Researcher: The target is a bacterial response regulator with a CheY-like receiver domain and a winged-helix DNA-binding domain.

Its sequence, possibly a single domain: MRTALIIEDNDNNLELIRFILQQAGYRVRFAMTGEEGVQQALTIPPDFIVLDIQLPDINGLEVLKRIRAHPVGKTVPIIAMTSYAMSGDRERLLEAGCTSYIEKPIDPMTVIAQIQAVIGKETS

The starting nanobody, numbered sequentially: QVQLVESGGGLVQPGGSLRLSCAASGRGFDIKVVNWVRQPPGKGLEWVSGIVIAYNYAVYADSVEGRFTIIRDNDKKMVYLQMTSLKTEDTAVYYCAKDKQEPGSPEPIFVSEGQGTQVTVSS

Folding the sequences together gives this model.
Amino acid sequence: MRTALIIEDNDNNLELIRFILQQAGYRVRFAMTGEEGVQQALTIPPDFIVLDIQLPDINGLEVLKRIRAHPVGKTVPIIAMTSYAMSGDRERLLEAGCTSYIEKPIDPMTVIAQIQAVIGKETS
Amino acid sequence: QVQLVESGGGLVQPGGSLRLSCAASGRGFDIKVVNWVRQPPGKGLEWVSGIVIAYNYAVYADSVEGRFTIIRDNDKKMVYLQMTSLKTEDTAVYYCAKDKQEPGSPEPIFVSEGQGTQVTVSS
């Protein structure tokens, strides 16, 4: 059973993604700050990460960079959630080390397919 | 502490309908996910469905999909389970439970403090 780490401070977004991933058969951990997210990612490495770029303590781009700077976090899939695809934002996320991104608002009917396209489906 | 209270159970014939209610008492405004679970006679707990309140997003067990619907009423802070096309195997005590998980923990805990509501489907 693959494990996900969600890094998200908004309760509604967190509960939606947690519920959807659990229903898809993933074991889920979460962090509500960027610093705690980095700590969990590096000490208890997940099989993939869902990262909200907007966090209360540090920028999600900084979270990406810190995780990728450590050998433990070098290859883990990281799917970024972002409110804007402003000029250059997509390129900056990919350069900082995200594997893919999902534009907000999150569509509960399609988000699992977007995630699984990146990481492959959970096998029974 | 938040308490979820179930009601609306009863005796119905196969093919009948019932609507169960889940009311939050006390400080229930913070409930984000509500689950319905049931316990058939002599068996363990079985998950029936769950809803993410803020998104009105619901998922159902295969055994009830197409027959049961979760309905939220944000104004009354109620969640309902509308059951139709009831079968004898739907006979159980039904509970509504909130879903709670601590940061960093890999497992949720279902929390229910209600007595449940009996649904009996019989000729």

Modeller: All structures and outcomes here are computed predictions, not laboratory measurements.

Researcher: The first trial gives the binder tyrosine in place of Val33, tyrosine in place of Asp99 and valine in place of Pro106. What happens?

Modeller: It is predicted to diminish binding sharply. Val33 originally rests against target Phe19, Asp99 pairs with target Arg18, and Pro106 meets target Arg27 and Arg29. The variant cannot be placed reliably, so crowding and lost charge pairing are only possibilities. The starting design remains the current lead.

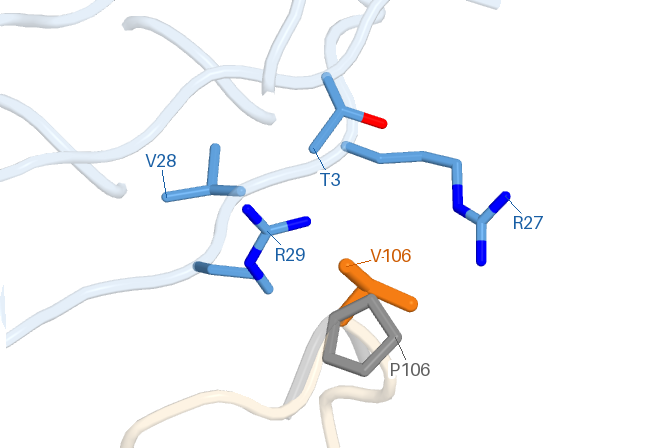
Valine (orange) in place of Pro106 (gray), with target Arg27 and Arg29 (blue). Dashes in these pictures mark polar contacts in a single prediction; the text follows the consensus of the predictions, so the two can differ.

Researcher: What about alanine in place of Val52, arginine in place of Tyr55 and serine in place of Gly104?

Modeller: These are predicted to be tolerated, without gain, and are not kept. Ala52 retains target Phe19 but loses Leu16. Arg55 lies against target Leu16 and Pro108, dropping tyrosine's hydrogen bond to Asn13. Ser104 loses backbone bonds to target Arg29 and Phe30. A new salt bridge from binder Lys32 to target Glu15 may compensate.

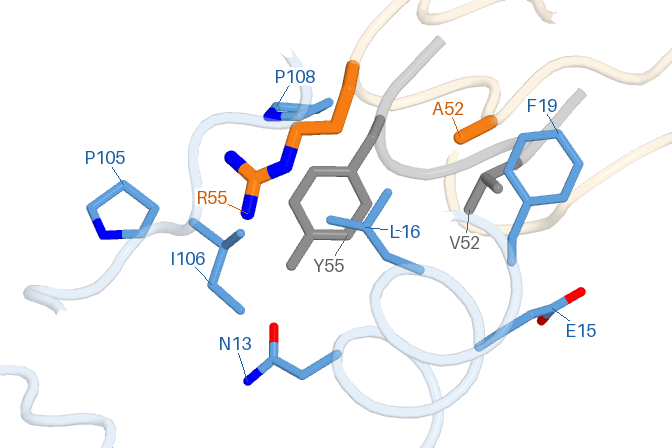
Arginine in place of Tyr55 and alanine in place of Val52, with target Leu16, Phe19 and Pro108.

Researcher: And lysine in place of Ala54, with arginine in place of the binder's Pro108?

Modeller: That is predicted to boost binding and becomes the current lead. Proline only grazes target Gln22, whereas the longer arginine lies against it and hydrogen-bonds to it. Lys54 gives up alanine's contact with target Asn12, but binder Ile31 takes that over, and binder Lys32 pairs with target Glu15. Either mutation could be responsible.

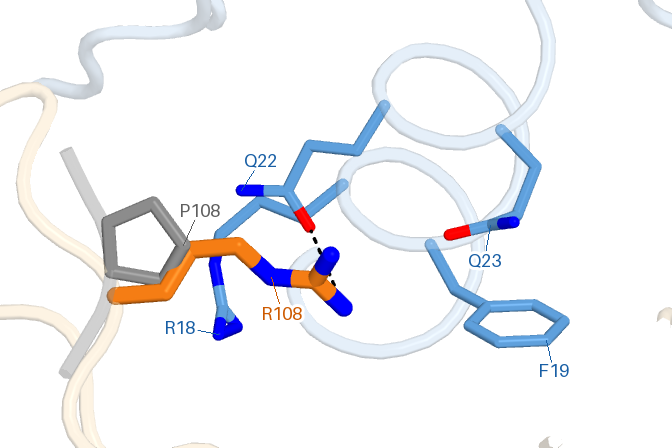
Arginine in place of binder Pro108, with target Arg18 and Gln22.

Researcher: Phenylalanine in place of Tyr57, isoleucine in place of Pro103 and valine in place of Pro106?

Modeller: The trial is predicted to destabilize the complex. All three keep their partners, and Phe57 adds target Ile20. However, binder Gly104 loses its backbone bond to target Phe30, and binder Lys32 its salt bridge. Removing both prolines may loosen the loop.

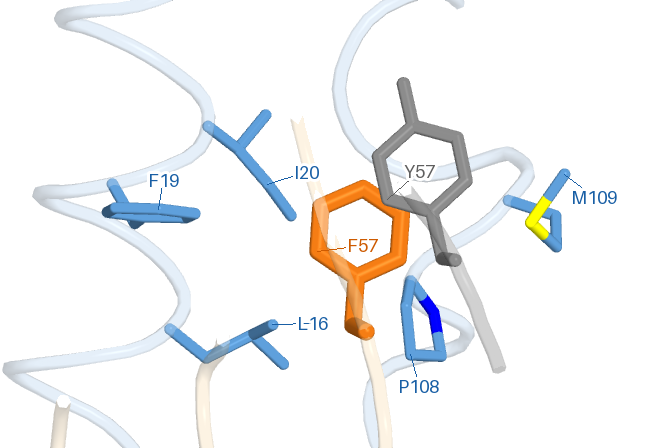
Phenylalanine in place of Tyr57, with target Phe19, Ile20 and Met109.

Researcher: How about leucine in place of Gly50 and valine in place of Ile51?

Modeller: Together they are predicted to be severely damaging. Both original residues merely brush target Phe19, and no dependable arrangement emerges afterward. Position 50 may lack room for leucine.

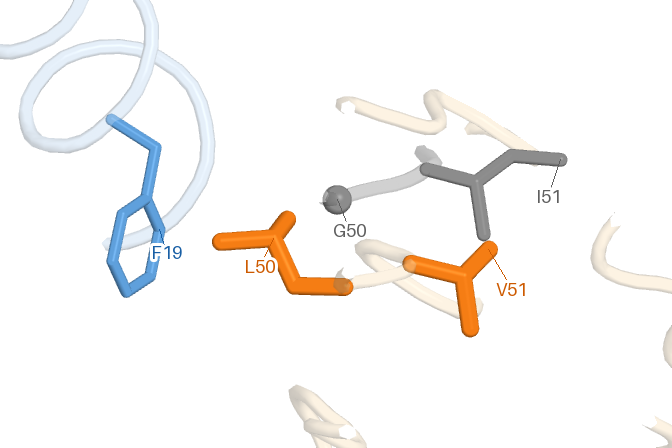
Leucine in place of Gly50 and valine in place of Ile51, with target Phe19.

Researcher: Tryptophan in place of Tyr55, plus alanine in place of Pro106?

Modeller: This pair is predicted to diminish binding. The larger ring keeps target Pro108 and adds Asn12 and Leu16, but Ala106 loses target Arg29, and binder Lys32 loses its salt bridge. Broader aromatic contact apparently does not offset the losses.

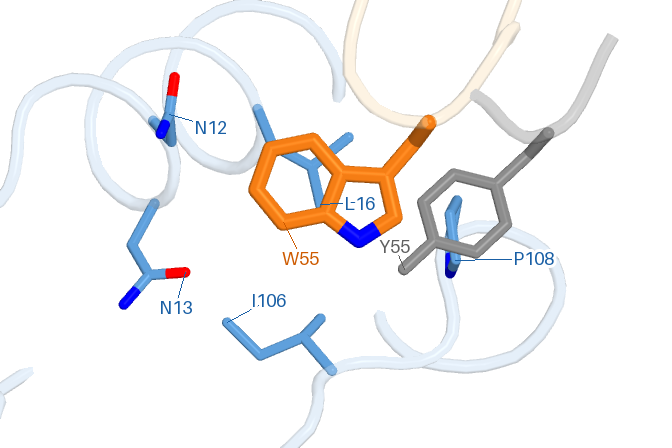
Tryptophan in place of Tyr55, with target Asn12, Leu16 and Pro108.

Researcher: Tyrosine in place of Val59, arginine in place of Glu102 and glutamate in place of Gly104?

Modeller: They are predicted to destabilize the complex greatly, leaving its geometry uncertain. In the current lead, Val59 fits against target Phe19 and Gln23, while Glu102 skims target Phe30 and Gly104 bonds to its backbone. Added bulk might disturb either patch.

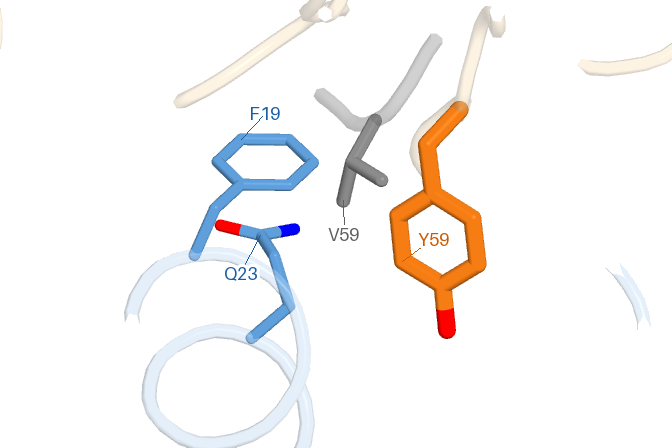
Tyrosine in place of Val59, with target Phe19 and Gln23.

Researcher: What of alanine in place of Val52, serine in place of Lys100 and glutamate in place of Pro106?

Modeller: The combination is predicted to be advantageous, and all three join the current lead. Glu106 keeps proline's contacts with target Arg27 and Arg29 and adds salt bridges to both, its negative charge suiting that basic strand. Ala52 holds target Phe19 but releases Leu16; position 100 has no consistent partner before or after. The bridges are a plausible cause, but are not isolated.

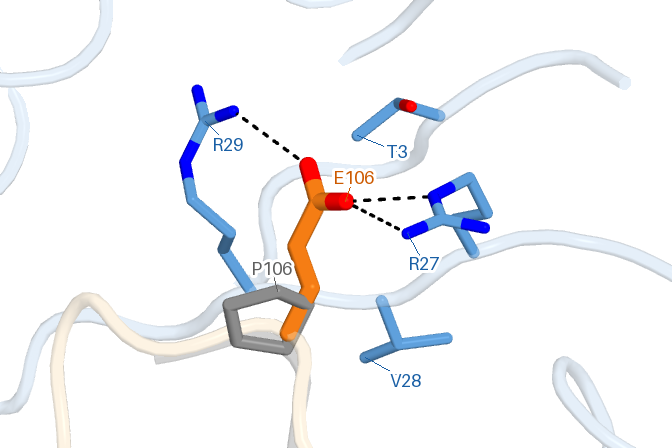
Glutamate in place of Pro106, with target Arg27 and Arg29.

Researcher: Leucine in place of Val59, leucine in place of Pro103 and alanine in place of Gly104?

Modeller: These are predicted to diminish binding greatly. Leu59 keeps valine's partners, but Leu103 leaves target Phe30, and Ala104 loses the backbone bond to it. The proline and glycine may shape the turn that fits there.

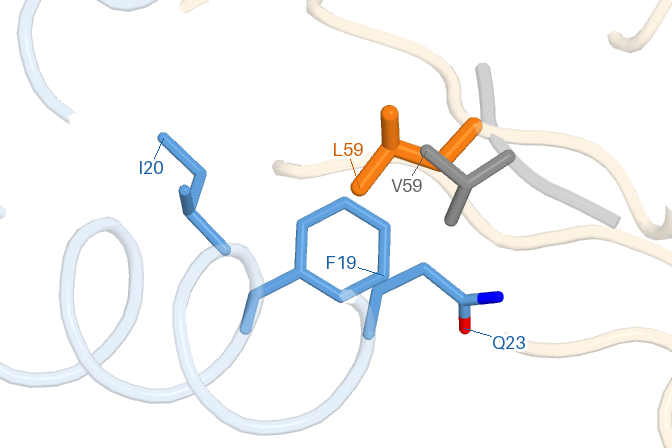
Leucine in place of Val59, with target Phe19 and Gln23.

Researcher: How does threonine in place of Val33 fare with lysine in place of Pro103?

Modeller: It is predicted to be very damaging. Lys103 keeps target Phe30 and gains a salt bridge to Glu36. But target Glu15 loses both its hydrogen bond with the binder's position 33 backbone and its bridge to binder Lys32, while binder Ala52 leaves target Phe19. Polar threonine may suit that hydrophobic neighborhood poorly.

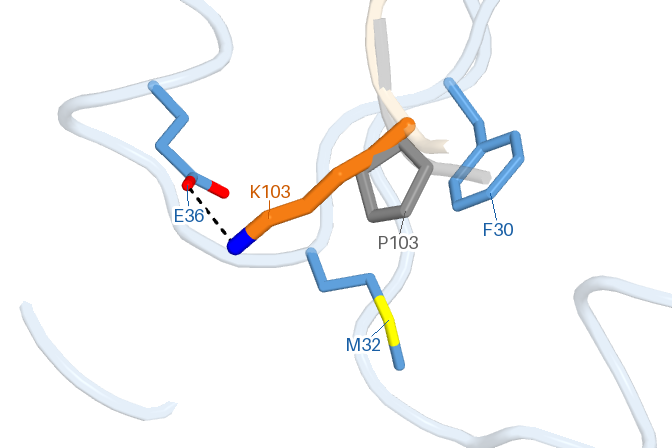
Lysine in place of Pro103, with target Phe30 and Glu36.

Researcher: And those two mutations plus lysine in place of Glu102?

Modeller: That is predicted to destabilize the complex severely too. Lys102, like glutamate, hardly meets target Phe30. Lys103 reaches target Met32 and Glu36, but the same bonds to target Glu15 disappear, and binder Tyr55 leaves target Pro108.

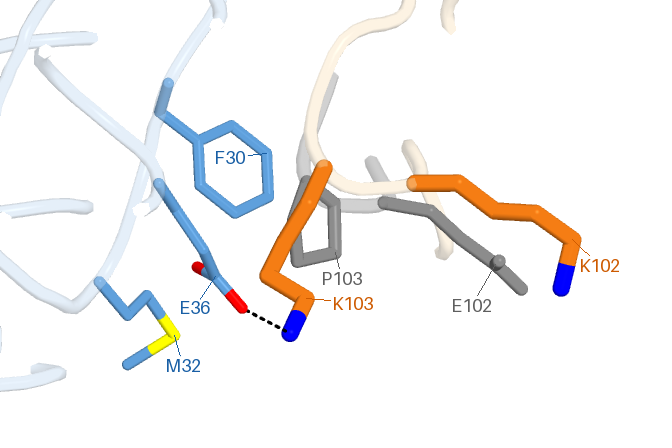
Lysines in place of Pro103 and Glu102, with target Phe30, Met32 and Glu36.

Researcher: Threonine in place of Asp99 and tryptophan in place of Pro103?

Modeller: They are predicted to diminish binding drastically, with no trustworthy placement. Neutral threonine cannot reproduce aspartate's salt bridge to target Arg18, and tryptophan may not fit where proline meets target Phe30. Neither explanation is certain.

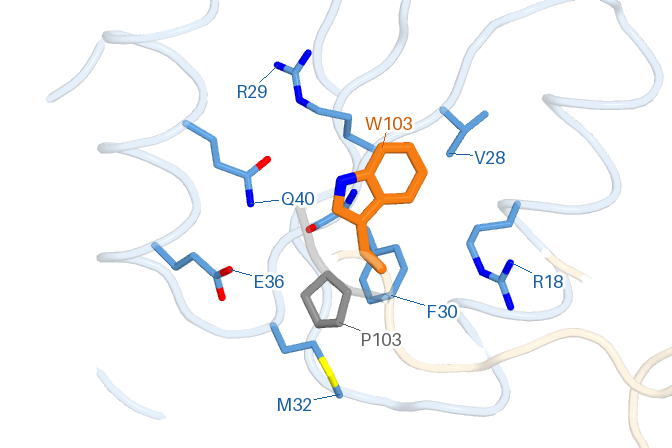
Tryptophan in place of Pro103, overlaid on the current lead's pose, with target Phe30, Met32 and Glu36.

Researcher: What about just threonine in place of Val33 and lysine in place of Glu102?

Modeller: This is predicted to be damaging, though less so than with Lys103 included, which argues for proline there. Thr33 keeps target Phe19 but loses Glu15, and binder Lys32's salt bridge breaks. Lys102 stays peripheral.

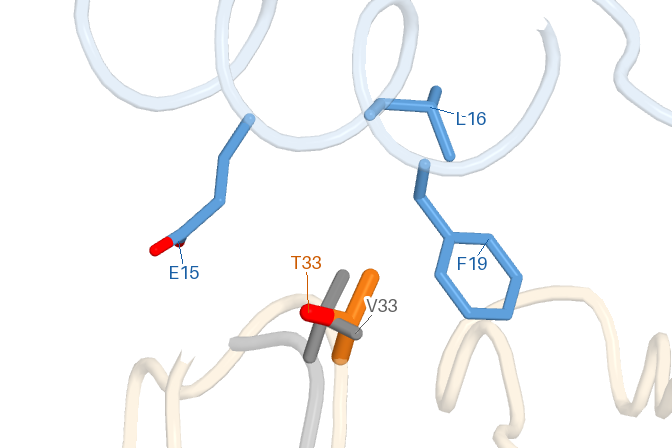
Threonine in place of Val33, with target Glu15 and Phe19.

Researcher: Tryptophan in place of Gly50 and glutamine in place of Arg108?

Modeller: The pair is predicted to destabilize the complex greatly. Both new side chains touch target Phe19; Trp50 hydrogen-bonds to target Gln23, and Gln108 preserves the bond to target Gln22. Yet the binder shifts, taking its Ala52, Tyr57 and Val59 off target Phe19. As with leucine, bulk at position 50 may obstruct the fit.

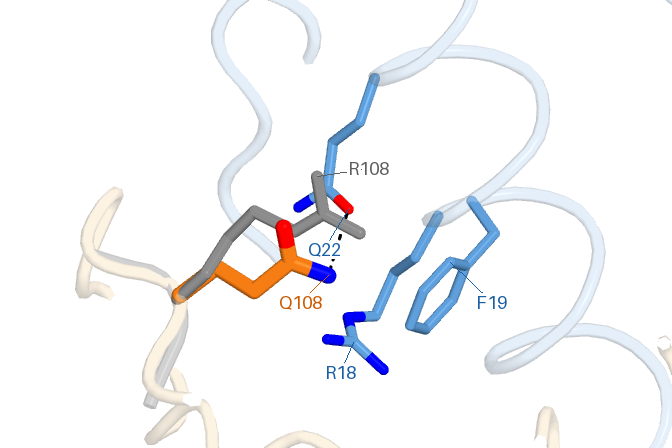
Glutamine in place of Arg108, with target Phe19 and Gln22.

Researcher: Serine in place of Asp30, with threonine in place of Val33?

Modeller: That is predicted to be highly damaging. Neither residue at binder position 30 has a lasting partner. Thr33 retains valine's contacts and adds a hydrogen bond to target Glu15, while binder Asp99 loses its backbone bond to target Arg18. The contacts do not explain so large a drop.

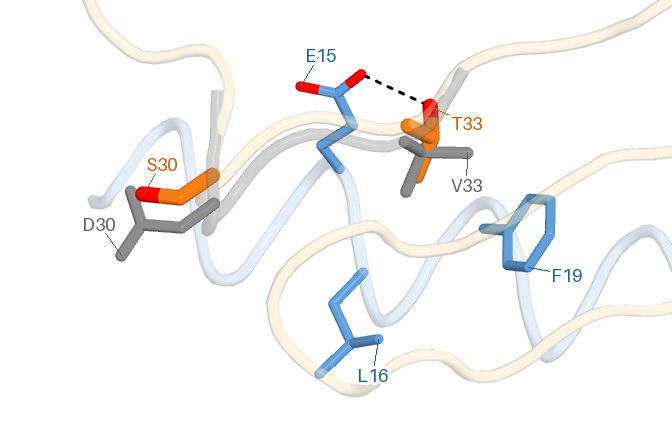
Threonine in place of Val33 and serine in place of Asp30, with target Glu15 and Phe19.

Researcher: Proline in place of Ile51 and glycine in place of Glu102?

Modeller: These are predicted to diminish binding steeply, and no credible complex emerges. Ile51 only skirts target Phe19, and Glu102 target Phe30, so the cause may be internal, perhaps proline distorting the binder's backbone.

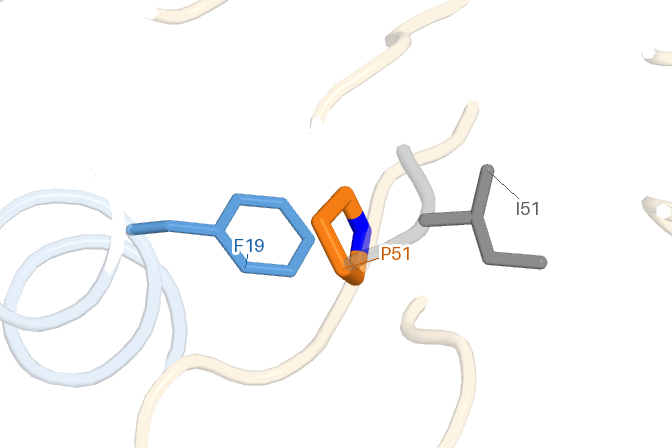
Proline in place of Ile51, overlaid on the current lead's pose, with target Phe19.

Researcher: Threonine in place of Val33, glycine in place of Lys54 and lysine in place of Pro103?

Modeller: This set is predicted to destabilize the complex. Lys103 again pairs with target Glu36, but the backbone bond and salt bridge to target Glu15 vanish, and binder Tyr57 leaves target Phe19. Gly54, just brushing target Asn12, seems to soften the damage from the other two mutations.

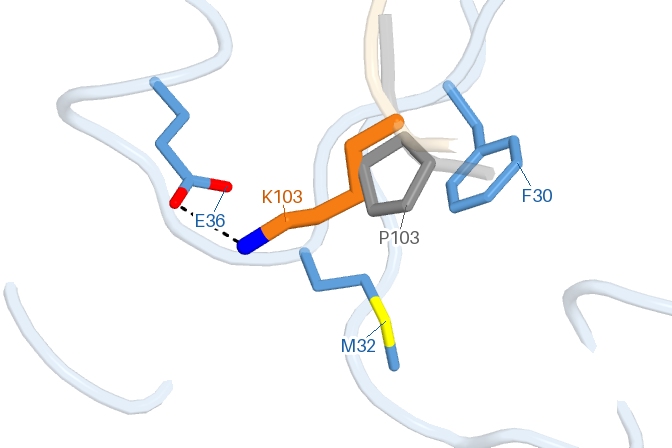
Lysine in place of Pro103, with target Phe30, Met32 and Glu36.

Researcher: Histidine in place of Glu102, and proline back in place of Glu106?

Modeller: They are predicted to be tolerated, leaving the current lead unchanged. His102 remains marginal. Pro106 touches target Arg27 and Arg29 without the salt bridges, while binder Gly104 gains a backbone bond to that Arg29. Those bridges therefore look dispensable.

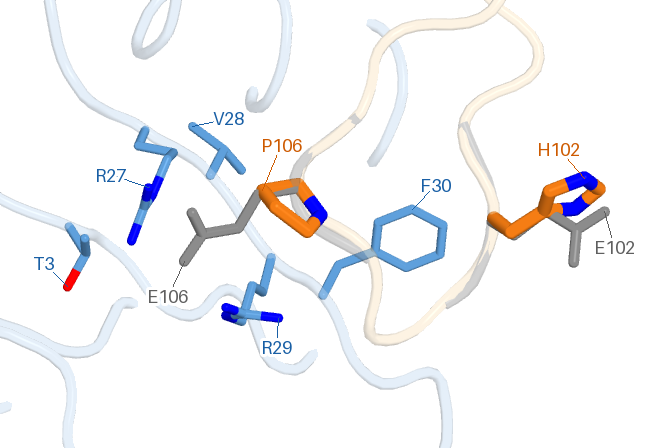
Proline in place of Glu106 and histidine in place of Glu102, with target Arg27, Arg29 and Phe30.

Researcher: Which design comes out best?

Modeller: The one carrying Ala52, Lys54, Ser100, Glu106 and Arg108. Together these are predicted to boost binding greatly over the start, with moderate confidence in the interface.

Its sequence: QVQLVESGGGLVQPGGSLRLSCAASGRGFDIKVVNWVRQPPGKGLEWVSGIAIKYNYAVYADSVEGRFTIIRDNDKKMVYLQMTSLKTEDTAVYYCAKDSQEPGSEERIFVSEGQGTQVTVSS

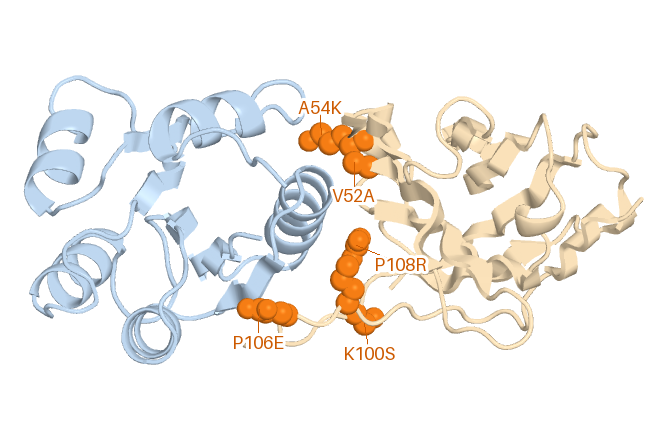
The final complex, with the target pale blue, the binder pale orange and side chains differing from the start as orange spheres.

Researcher: What does this target want from a binder?

Modeller: The predictions favor hydrophobic cover for target Phe19 from compact binder Val33, Ala52 and Val59 and aromatic Tyr57, with binder Tyr55 against target Leu16 and Pro108. Polar partners surround this patch: binder Lys32 for target Glu15, Asp99 for target Arg18, Gln101 for target Arg18 and Gln22, and Arg108 for target Gln22. Along the target's strand, they favor binder Pro103 and Gly104 against Phe30, and glutamate or proline at binder position 106 beside target Arg27 and Arg29.

They disfavor binders with bulk at Gly50, threonine or tyrosine at Val33, or replacements for Ile51, Val59, Asp99 or Pro103, although these warnings come from combined mutations. New contacts are seldom predicted to pay when those with target Glu15, Phe19 or Phe30 are lost.